# Editing a minibinder against a phage tail terminator family protein

The target is a phage tail terminator family protein from Paenibacillaceae, or possibly one domain of it.

Target sequence: MSQEVSFNSVRYAVQNALDDAFPDIPITGEEIPQGLEAPYFYVRLVEPGHKQELGRRFGRRHPFVIRYFAVNRENDAMYTMADSLTAALARITVGGRPCAGLDMRFKIENEVLYFWVTYALKVWEQRPSDSAMETLEQHGGIKDES

Starting minibinder: NYIEKAAEDYTELMIIYIEEIIKLLKVIANAPSPDSYEARQARAQIAVIIEVMKDTYPDFQEYVANELAAEAAEEGEEEEEQ

Modelled complex:
């Protein structure tokens, strides 16, 4: 079964995984709104890869950085969150299919938790002309109108 | 538009997952102890990767065996044809 996927499909899958695990923590992926108070996550897709491999097949890699702005900034609380993020992002669903988290790591810097995870997909480019040819054939052969 | 096709080219994706498992096994081997944070996290991640591979690729065990055999032959520059 084939399902259409985009870079946004993966972004939304990560956000959904975070919402499911942390329903009370807001997520932003755009510029941080003024007045946003901790706690919150800031999620970015950073330098995604889209590499042609063979014919119309492409390898896509989706590296994410999740920044967690905590109310409780003690190290024990930050490591607890790192454990929770590892569990929440180890497996996500993209287009109805499971993806395992790769290259997971984190650091605590300036009282912010930075968490990295990458998801890999293989995608194939669709050709619009194939659809156009099907439409043409289904009309019983386009006859000369004139 | 781009389509993800179920199970149509899982060879390269399986290699990516196997390479990640190998990296995590090295993390465990280099950890201060089997109960260290690094070792526990690496084992948990390996378990999840294996579950994803089983859920996505029903012939997982045969696929892994074929990939290990292909890796052993890699020094001769692989050219696998369909």
């Amino acid at each position: 079964m084939s399902q259409e996927v985009s870079f946004n499909s993966v972004r939304y899958a990560v956000q959904n995984a975070l919402d499911d695990a942390f329903p009370d923590i807001p997520i932003t992926g755009e510029e941080i709104p003024q007045g946003l108070e901790a706690p919150y996550f800031y999620v970015r897709l950073v330098e995604p890869g889209h590499k042609q491999e063979l014919g119309r097949r492409f390898g896509r890699r989706h590296p994410f950085v999740i920044r967690y702005f905590a109310v409780n900034r003690e190290n024990d609380a930050m490591y607890t969150m790192a454990d929770s993020l590892t569990a929440a992002l180890a497996r996500i669903t993209v287009g109805g299919r499971p993806c395992a988290g790769l290259d997971m790591r984190f650091k605590i810097e300036n009282e912010v938790l930075y968490f990295w995870v990458t998801y890999a997909l293989k995608v194939w480019e669709q050709r619009p002309s194939d659809s156009a040819m099907e439409t043409l054939e289904q009309h019983g052969g386009i006859k000369d109108e004139s | 538009n781009y389509i993800e096709k179920a199970a149509e080219d899982y060879t390269e994706l399986m290699i990516i997952y196997i390479e990640e498992i190998i990296k995590l096994l090295k993390v465990i081997a280099n950890a201060p102890s089997p109960d260290s944070y690094e070792a526990r996290q690496a084992r948990a991640q390996i378990a999840v990767i294996i579950e994803v591979m089983k859920d996505t690729y029903p012939d997982f065990q045969e696929y892994v065996a074929n990939e290990l055999a292909a890796e052993a032959a890699e020094e001769g520059e692989e050219e696998e044809e369909q």

Every structure and outcome here is a computer model's prediction, and none is a laboratory measurement.

## A70L

A70L is predicted to be harmless, scoring about level with the starting design. Neither alanine nor leucine holds a steady contact from this spot on the binder's second helix, so the added bulk has nothing to grip. Binder D9 loses its salt bridge to target R57 at no evident cost. The starting design remains the current lead.

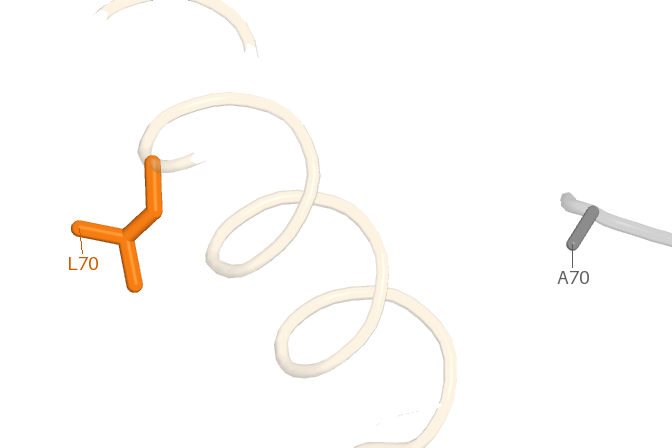
A70L, with no target residue near enough to draw; close-ups show old side chains in gray, new ones in orange and target residues in blue. Only one of the repeated predictions is pictured each time, with dashes for its possible hydrogen bonds; the discussion ignores those that don't recur across predictions.

## A6R and L13F

Together, A6R and L13F have a neutral predicted effect and are not kept. On the binder's first helix, A6 only grazes target M1, and arginine finds no steady partner. L13 rests on target A120, while the larger phenylalanine also reaches L121 and K122. The pose shifts, and binder Y17 gains a hydrogen bond to the backbone of target A120, but binder D9 and E12 lose their salt bridges to target R57. Gains and losses may cancel.

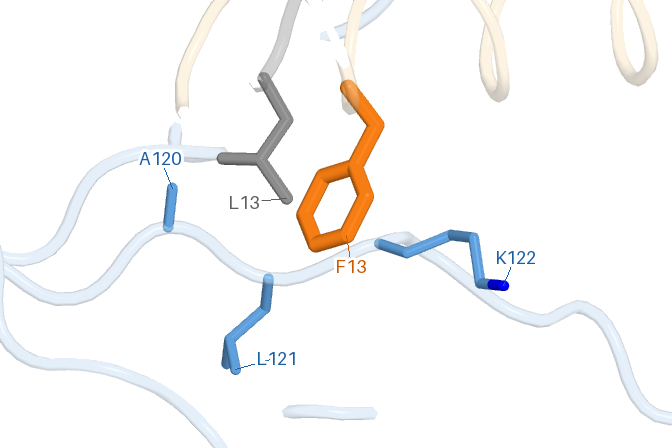
L13F with target A120, L121 and K122.

## K5R

With K5R, the modelled interaction is essentially unchanged. Lysine and arginine are both long and positively charged, and both lie against target W124 from the first helix. Binder Q41 slips off target T86, and the current lead stays as it is.

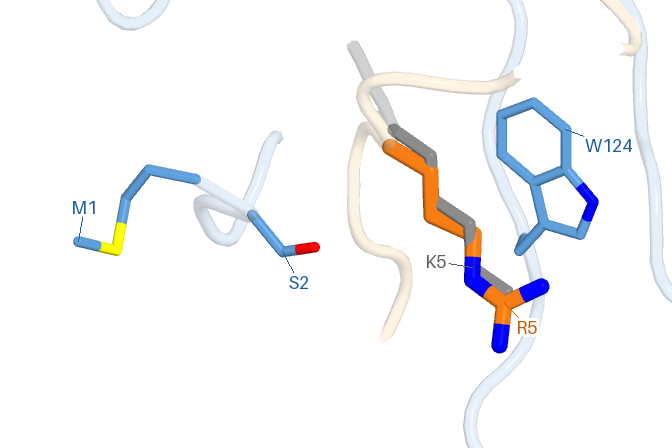
K5R with target M1, S2 and W124.

## E20R

The predicted effect of E20R is strongly negative. In the current lead, this first-helix glutamate packs against target L102 and hydrogen-bonds to the backbone of D103, despite lying near that residue's negative side chain. Arginine might seem a better match for the charge, yet the mutant has no reliable pose. A likely reason is that glutamate can accept a hydrogen bond from the backbone and arginine's side chain cannot.

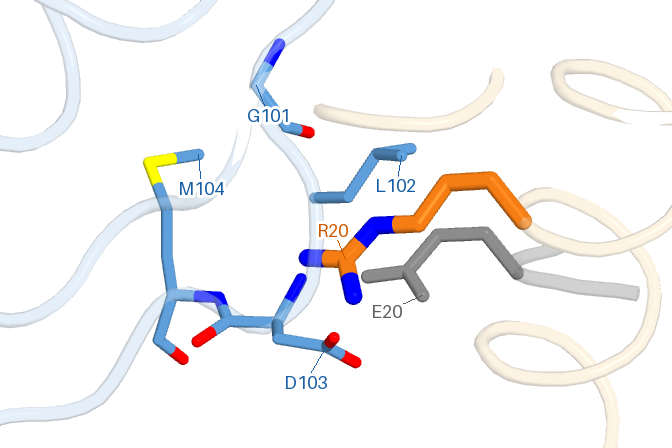
E20R with target G101, L102, D103 and M104.

## N1S

N1S scores about the same as the current lead and is set aside. At the binder's tip, asparagine packs and hydrogen-bonds with target E4 and pairs its backbone with that of Q126. Serine merely brushes Q126, which suggests that these terminal contacts contribute little.

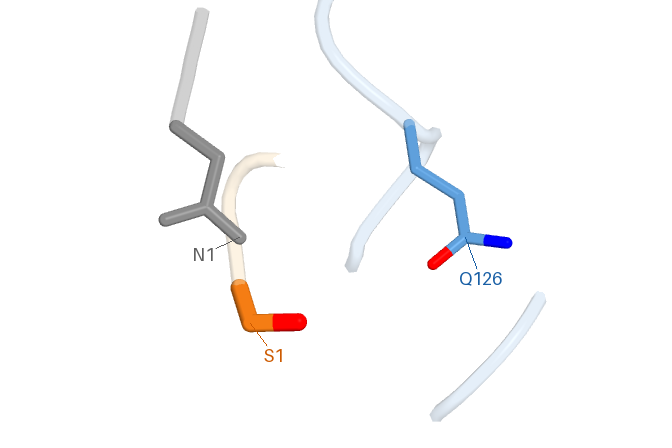
N1S with target Q126.

## F60L

F60L makes the modelled interaction much stronger, and this mutant becomes the current lead. Neither side chain touches the target steadily from this position on the second helix, so the effect appears indirect.

The pose shifts. Binder D9 trades its salt bridge with target R57 for one with target R60, and binder E12 and I16 now pack against that same arginine. E12 also gives up a salt bridge to target K122 and escapes the like charge of target E53. Perhaps the smaller leucine lets the helices settle differently, although the contacts do not show how.

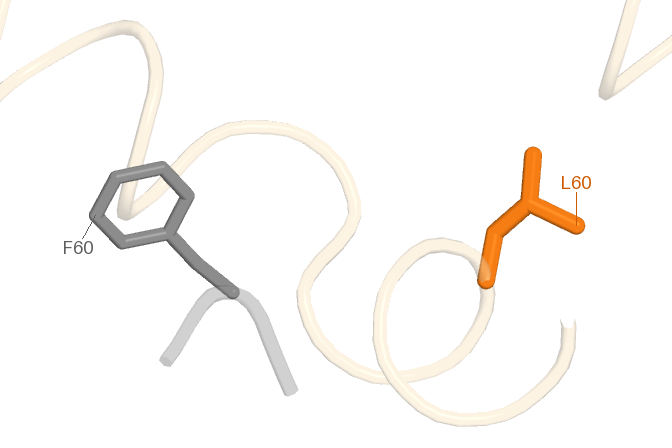
F60L, with no target residue near enough to draw.

## D9L and I49W

The pair D9L and I49W is predicted to be very harmful, and the model cannot place the mutant with confidence. Binder D9 forms a salt bridge with target R60 and packs on K122, a positive setting that suits aspartate more than leucine. On the second helix, I49 lightly touches target A100, where tryptophan may be too bulky. Either edit could be responsible.

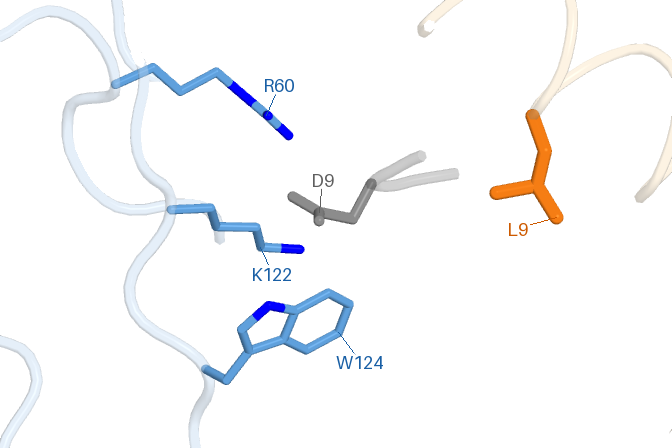
D9L with target R60, K122 and W124.

## A6L and D55I

Carrying A6L and D55I, the mutant scores far below the current lead and has no dependable pose. Binder A6 has no steady contact to lose, whereas D55 on the second helix forms a salt bridge with target R91. Isoleucine cannot replace that charge pairing, which is a plausible cause, though the added bulk at position 6 may also matter.

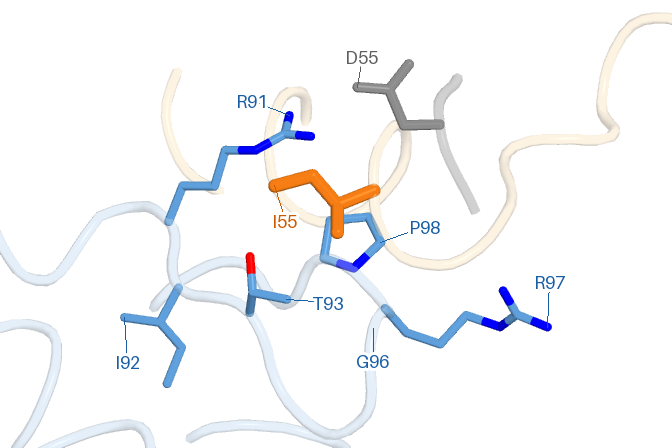
D55I with target R91, I92, T93, G96, R97 and P98.

## E12M and E20L

The modelled interaction gets much weaker with E12M and E20L, and the binder's placement becomes uncertain. Both first-helix glutamates become hydrophobic. Methionine cannot keep E12's salt bridge to target R60. Leucine could still lie against target L102 but, like arginine earlier, cannot accept the hydrogen bond from the D103 backbone. The two losses cannot be weighed separately.

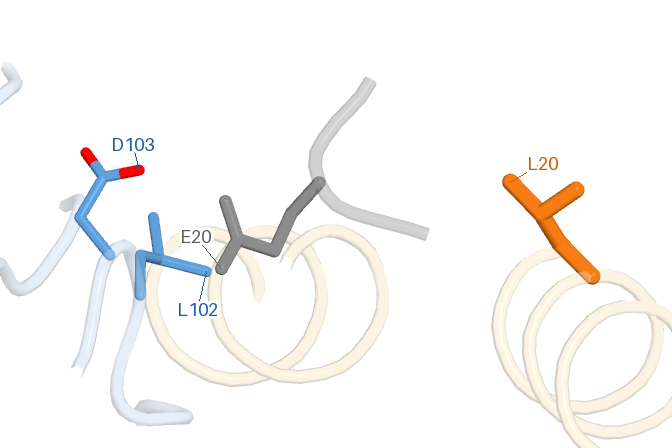
E20L with target L102 and D103.

## E51Y and T56M

Combining E51Y with T56M has a large negative predicted effect. Both positions lie on the second helix at the edge of the interface, with binder E51 just reaching target R91 and binder T56 just reaching target P98. The larger replacements yield no trustworthy pose. Crowding or the lost negative charge could contribute, but such faint original contacts explain little.

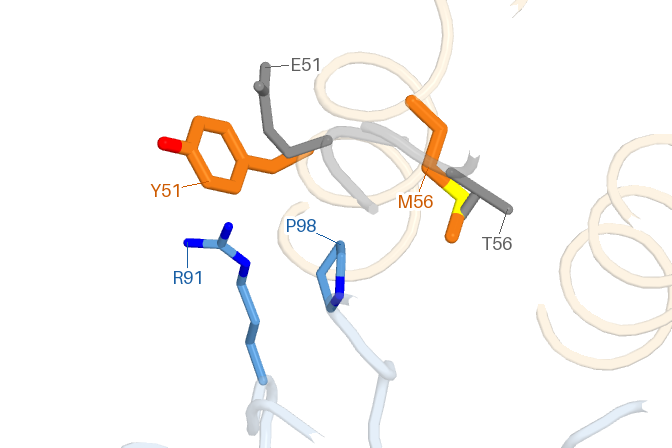
E51Y and T56M with target R91 and P98.

## L13R and Y17L

L13R with Y17L scores far below the current lead, leaving the pose unresolved. Binder L13 covers the small, nonpolar target A120, and arginine would bring a charge there, close to target R60. Binder Y17 packs on target A100 and L102 and hydrogen-bonds to the A100 backbone. Leucine offers neither its ring nor its hydroxyl, so both edits plausibly disturb this patch.

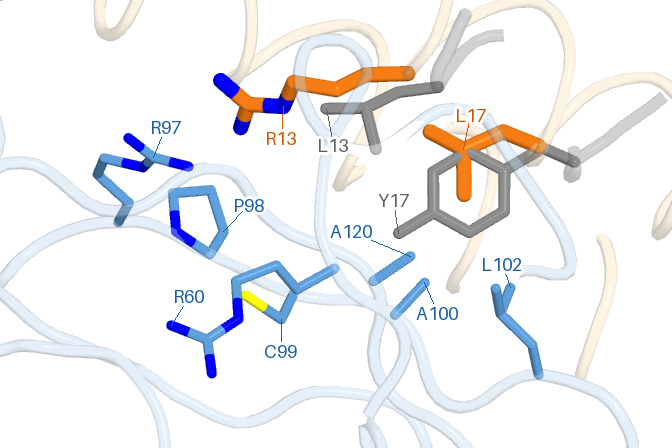
L13R and Y17L with target R60, R97, P98, C99, A100, L102 and A120.

## E51V

Even alone, E51V is predicted to be highly harmful, and no reliable pose emerges. Binder E51 has only a glancing contact with target R91, too little to explain the result. Its negative charge may still help near that arginine, and valine is less suited to a helix. A residue can matter more than its contacts suggest.

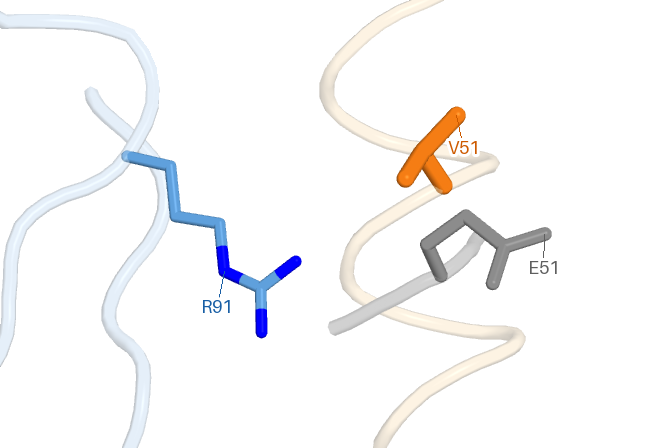
E51V with target R91.

## K5F

K5F greatly weakens the modelled interaction. In the current lead, binder K5 only skims target K122, while phenylalanine packs against target W124. That looks attractive, but the pose shifts and binder D9, E12 and I16 lose their salt-bridge or packing contacts with target R60. E12 regains a salt bridge to target K122 but again sits near the like charge of E53. The new aromatic contact may pull the first helix toward a poorer arrangement.

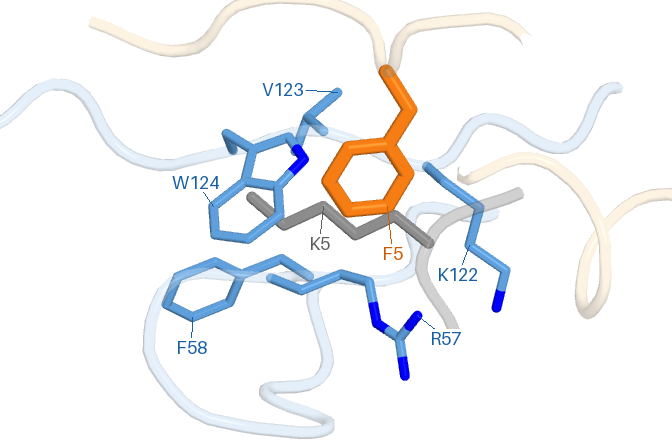
K5F with target R57, F58, K122, V123 and W124.

## E12A and Q41H

For E12A and Q41H together, the predicted effect is strongly negative. On the second helix, histidine turns Q41's faint touch on target T86 into packing and a hydrogen bond. Alanine, however, gives up E12's salt bridge and packing with target R60 and rests on K122.

In the shifted pose, binder D9 and I16 also leave target R60, and binder L13 leaves target A120. New packing of binder K5 on target W124 and binder Y37 on target F106 does not seem to compensate.

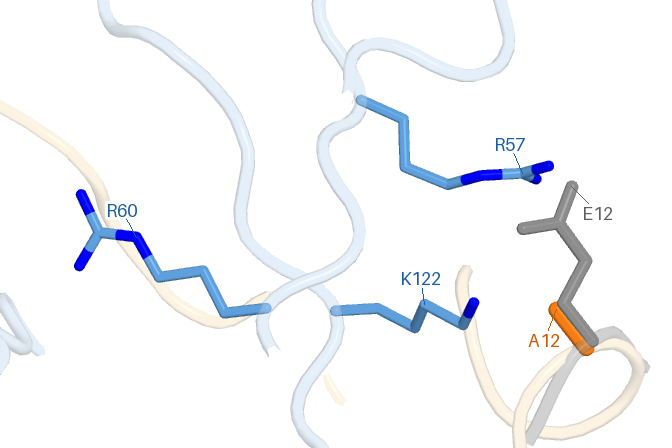
E12A with target R57, R60 and K122.

## L13V and D55G

The mutant with L13V and D55G scores far below the current lead and cannot be placed reliably. Valine is shorter than L13 and may fall short of target A120. Glycine removes D55's salt bridge to target R91, as isoleucine does, and may also loosen the second helix. Neither edit is tested alone.

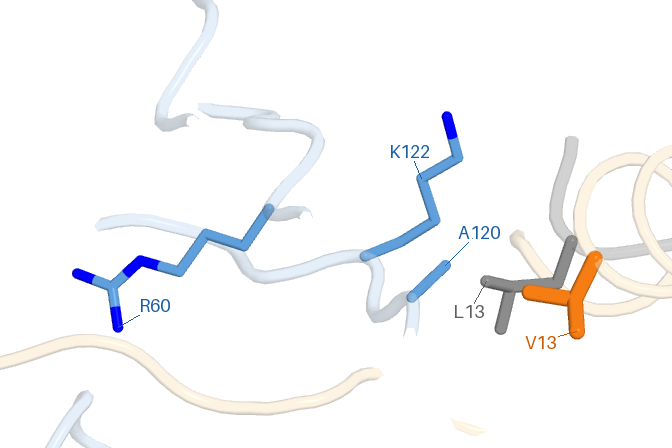
L13V with target R60, A120 and K122.

## D9P and E51Q

D9P and E51Q are jointly predicted to be very harmful. Proline, which tends to disrupt helices, keeps neither D9's salt bridge with target R60 nor its packing on K122. Glutamine grazes target R91 as E51 does, but without the charge.

The pose shifts, and the binder's tip regains contacts with target E4, V5 and Q126. Meanwhile, binder E12 and I16 leave target R60, and binder Y57 leaves target R97. Both edits remove an acid near an arginine, so either may contribute.

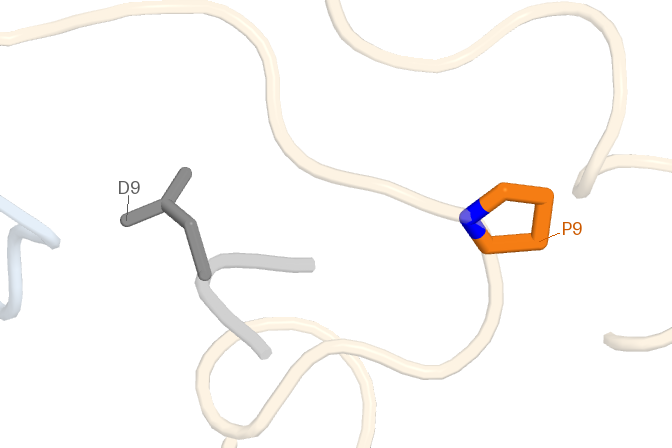
D9P, with no target residue near enough to draw.

## Y2I and V52T

Y2I with V52T is predicted to be harmless and is not carried forward. Binder position 2 has no steady contact before or after. On the second helix, threonine resembles V52 in shape and keeps its packing on target P98, C99 and A100. It loses target R91, which binder D55 now packs against.

The pose shifts, and binder D9, E12 and I16 lose contacts with target R60. Those contacts alone therefore cannot account for the earlier outcomes.

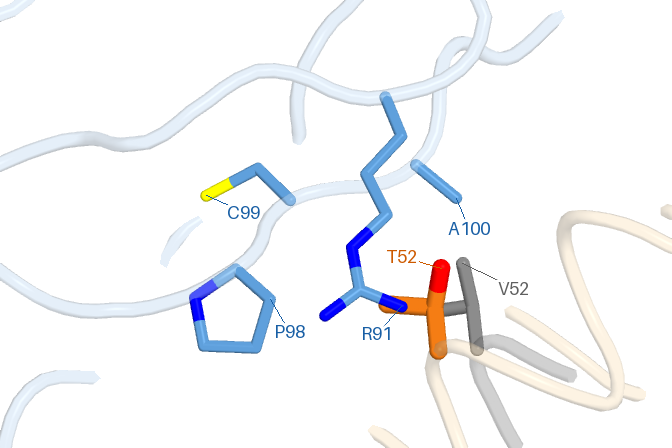
V52T with target R91, P98, C99 and A100.

## A7L and D59L

With A7L and D59L, the modelled interaction gets stronger, and the mutant takes over as the current lead. Binder position 7 has no steady target contact as alanine or leucine. On the second helix, D59 has none either, but L59 packs against target R97 and W124. An arginine's hydrocarbon stem and a tryptophan ring both suit leucine.

As the pose shifts, binder Y2 and K5 engage target E125 through packing and a salt bridge, respectively, and binder A6 meets target W124. Binder I16 leaves target R60, and binder Y57 leaves target R97. D59L offers the more direct explanation, but A7L could help indirectly.

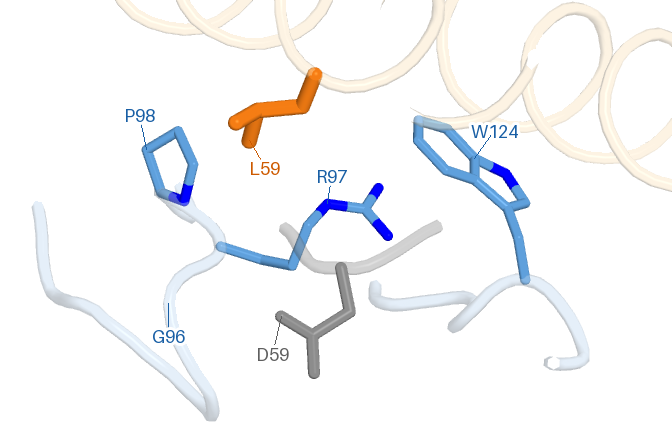
D59L with target G96, R97, P98 and W124.

## Q45K

Q45K has a neutral predicted effect and is not adopted. From the second helix, lysine keeps glutamine's packing on target M104 and adds a hydrogen bond to its backbone. Elsewhere, binder D9 loses its salt bridge to target R60, and binder E12 trades target R56 and R60 for K122. The changes may offset one another.

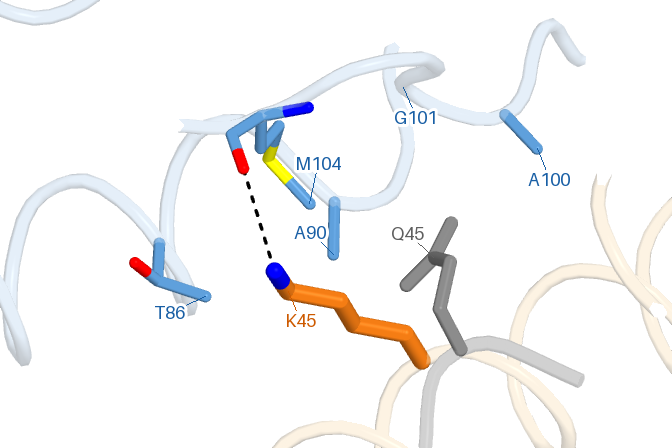
Q45K with target T86, A90, A100, G101 and M104.

## The final design

The best design carries A7L, D59L and F60L. It scores far above the start, and its predicted interface is confident.

Final minibinder: NYIEKALEDYTELMIIYIEEIIKLLKVIANAPSPDSYEARQARAQIAVIIEVMKDTYPLLQEYVANELAAEAAEEGEEEEEQ

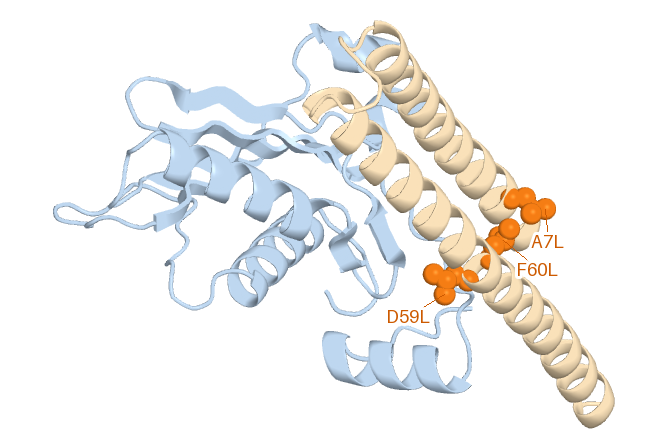
The whole final complex, with the target in pale blue, the binder in pale orange and the side chains that differ from the start as orange spheres.

## What this target wants from a binder

The predictions favor nonpolar cover over the target's strand residues. Binder L13 and I16 cover target A120, while binder Y17, I49 and V52 gather around target A100, with Y17 also bonding to its backbone. Target W124 anchors another patch, met by binder A6, Y10, L59, L60 and Y63. Leucine at binder position 60 has the clearest support, and the leucines at 7 and 59 are supported only as a pair.

Around these patches, the predictions favor acids facing the target's arginines. Binder D9 and E12 pair with target R60, binder E19 with target R57, binder D55 with target R91, and binder E67, E71 and E74 with target R127. Individual salt bridges can come and go, but every mutant that replaces D9, E12 or D55 scores far lower, always alongside another edit. Single edits support keeping glutamate at binder position 20, where it bonds to the target D103 backbone, and at 51, near target R91.

The predictions argue against trading these acids for hydrophobic residues, reversing the charge at binder position 20, or placing phenylalanine at binder position 5. They favor judging each edit by the whole pose, since a new local contact can come with larger losses elsewhere.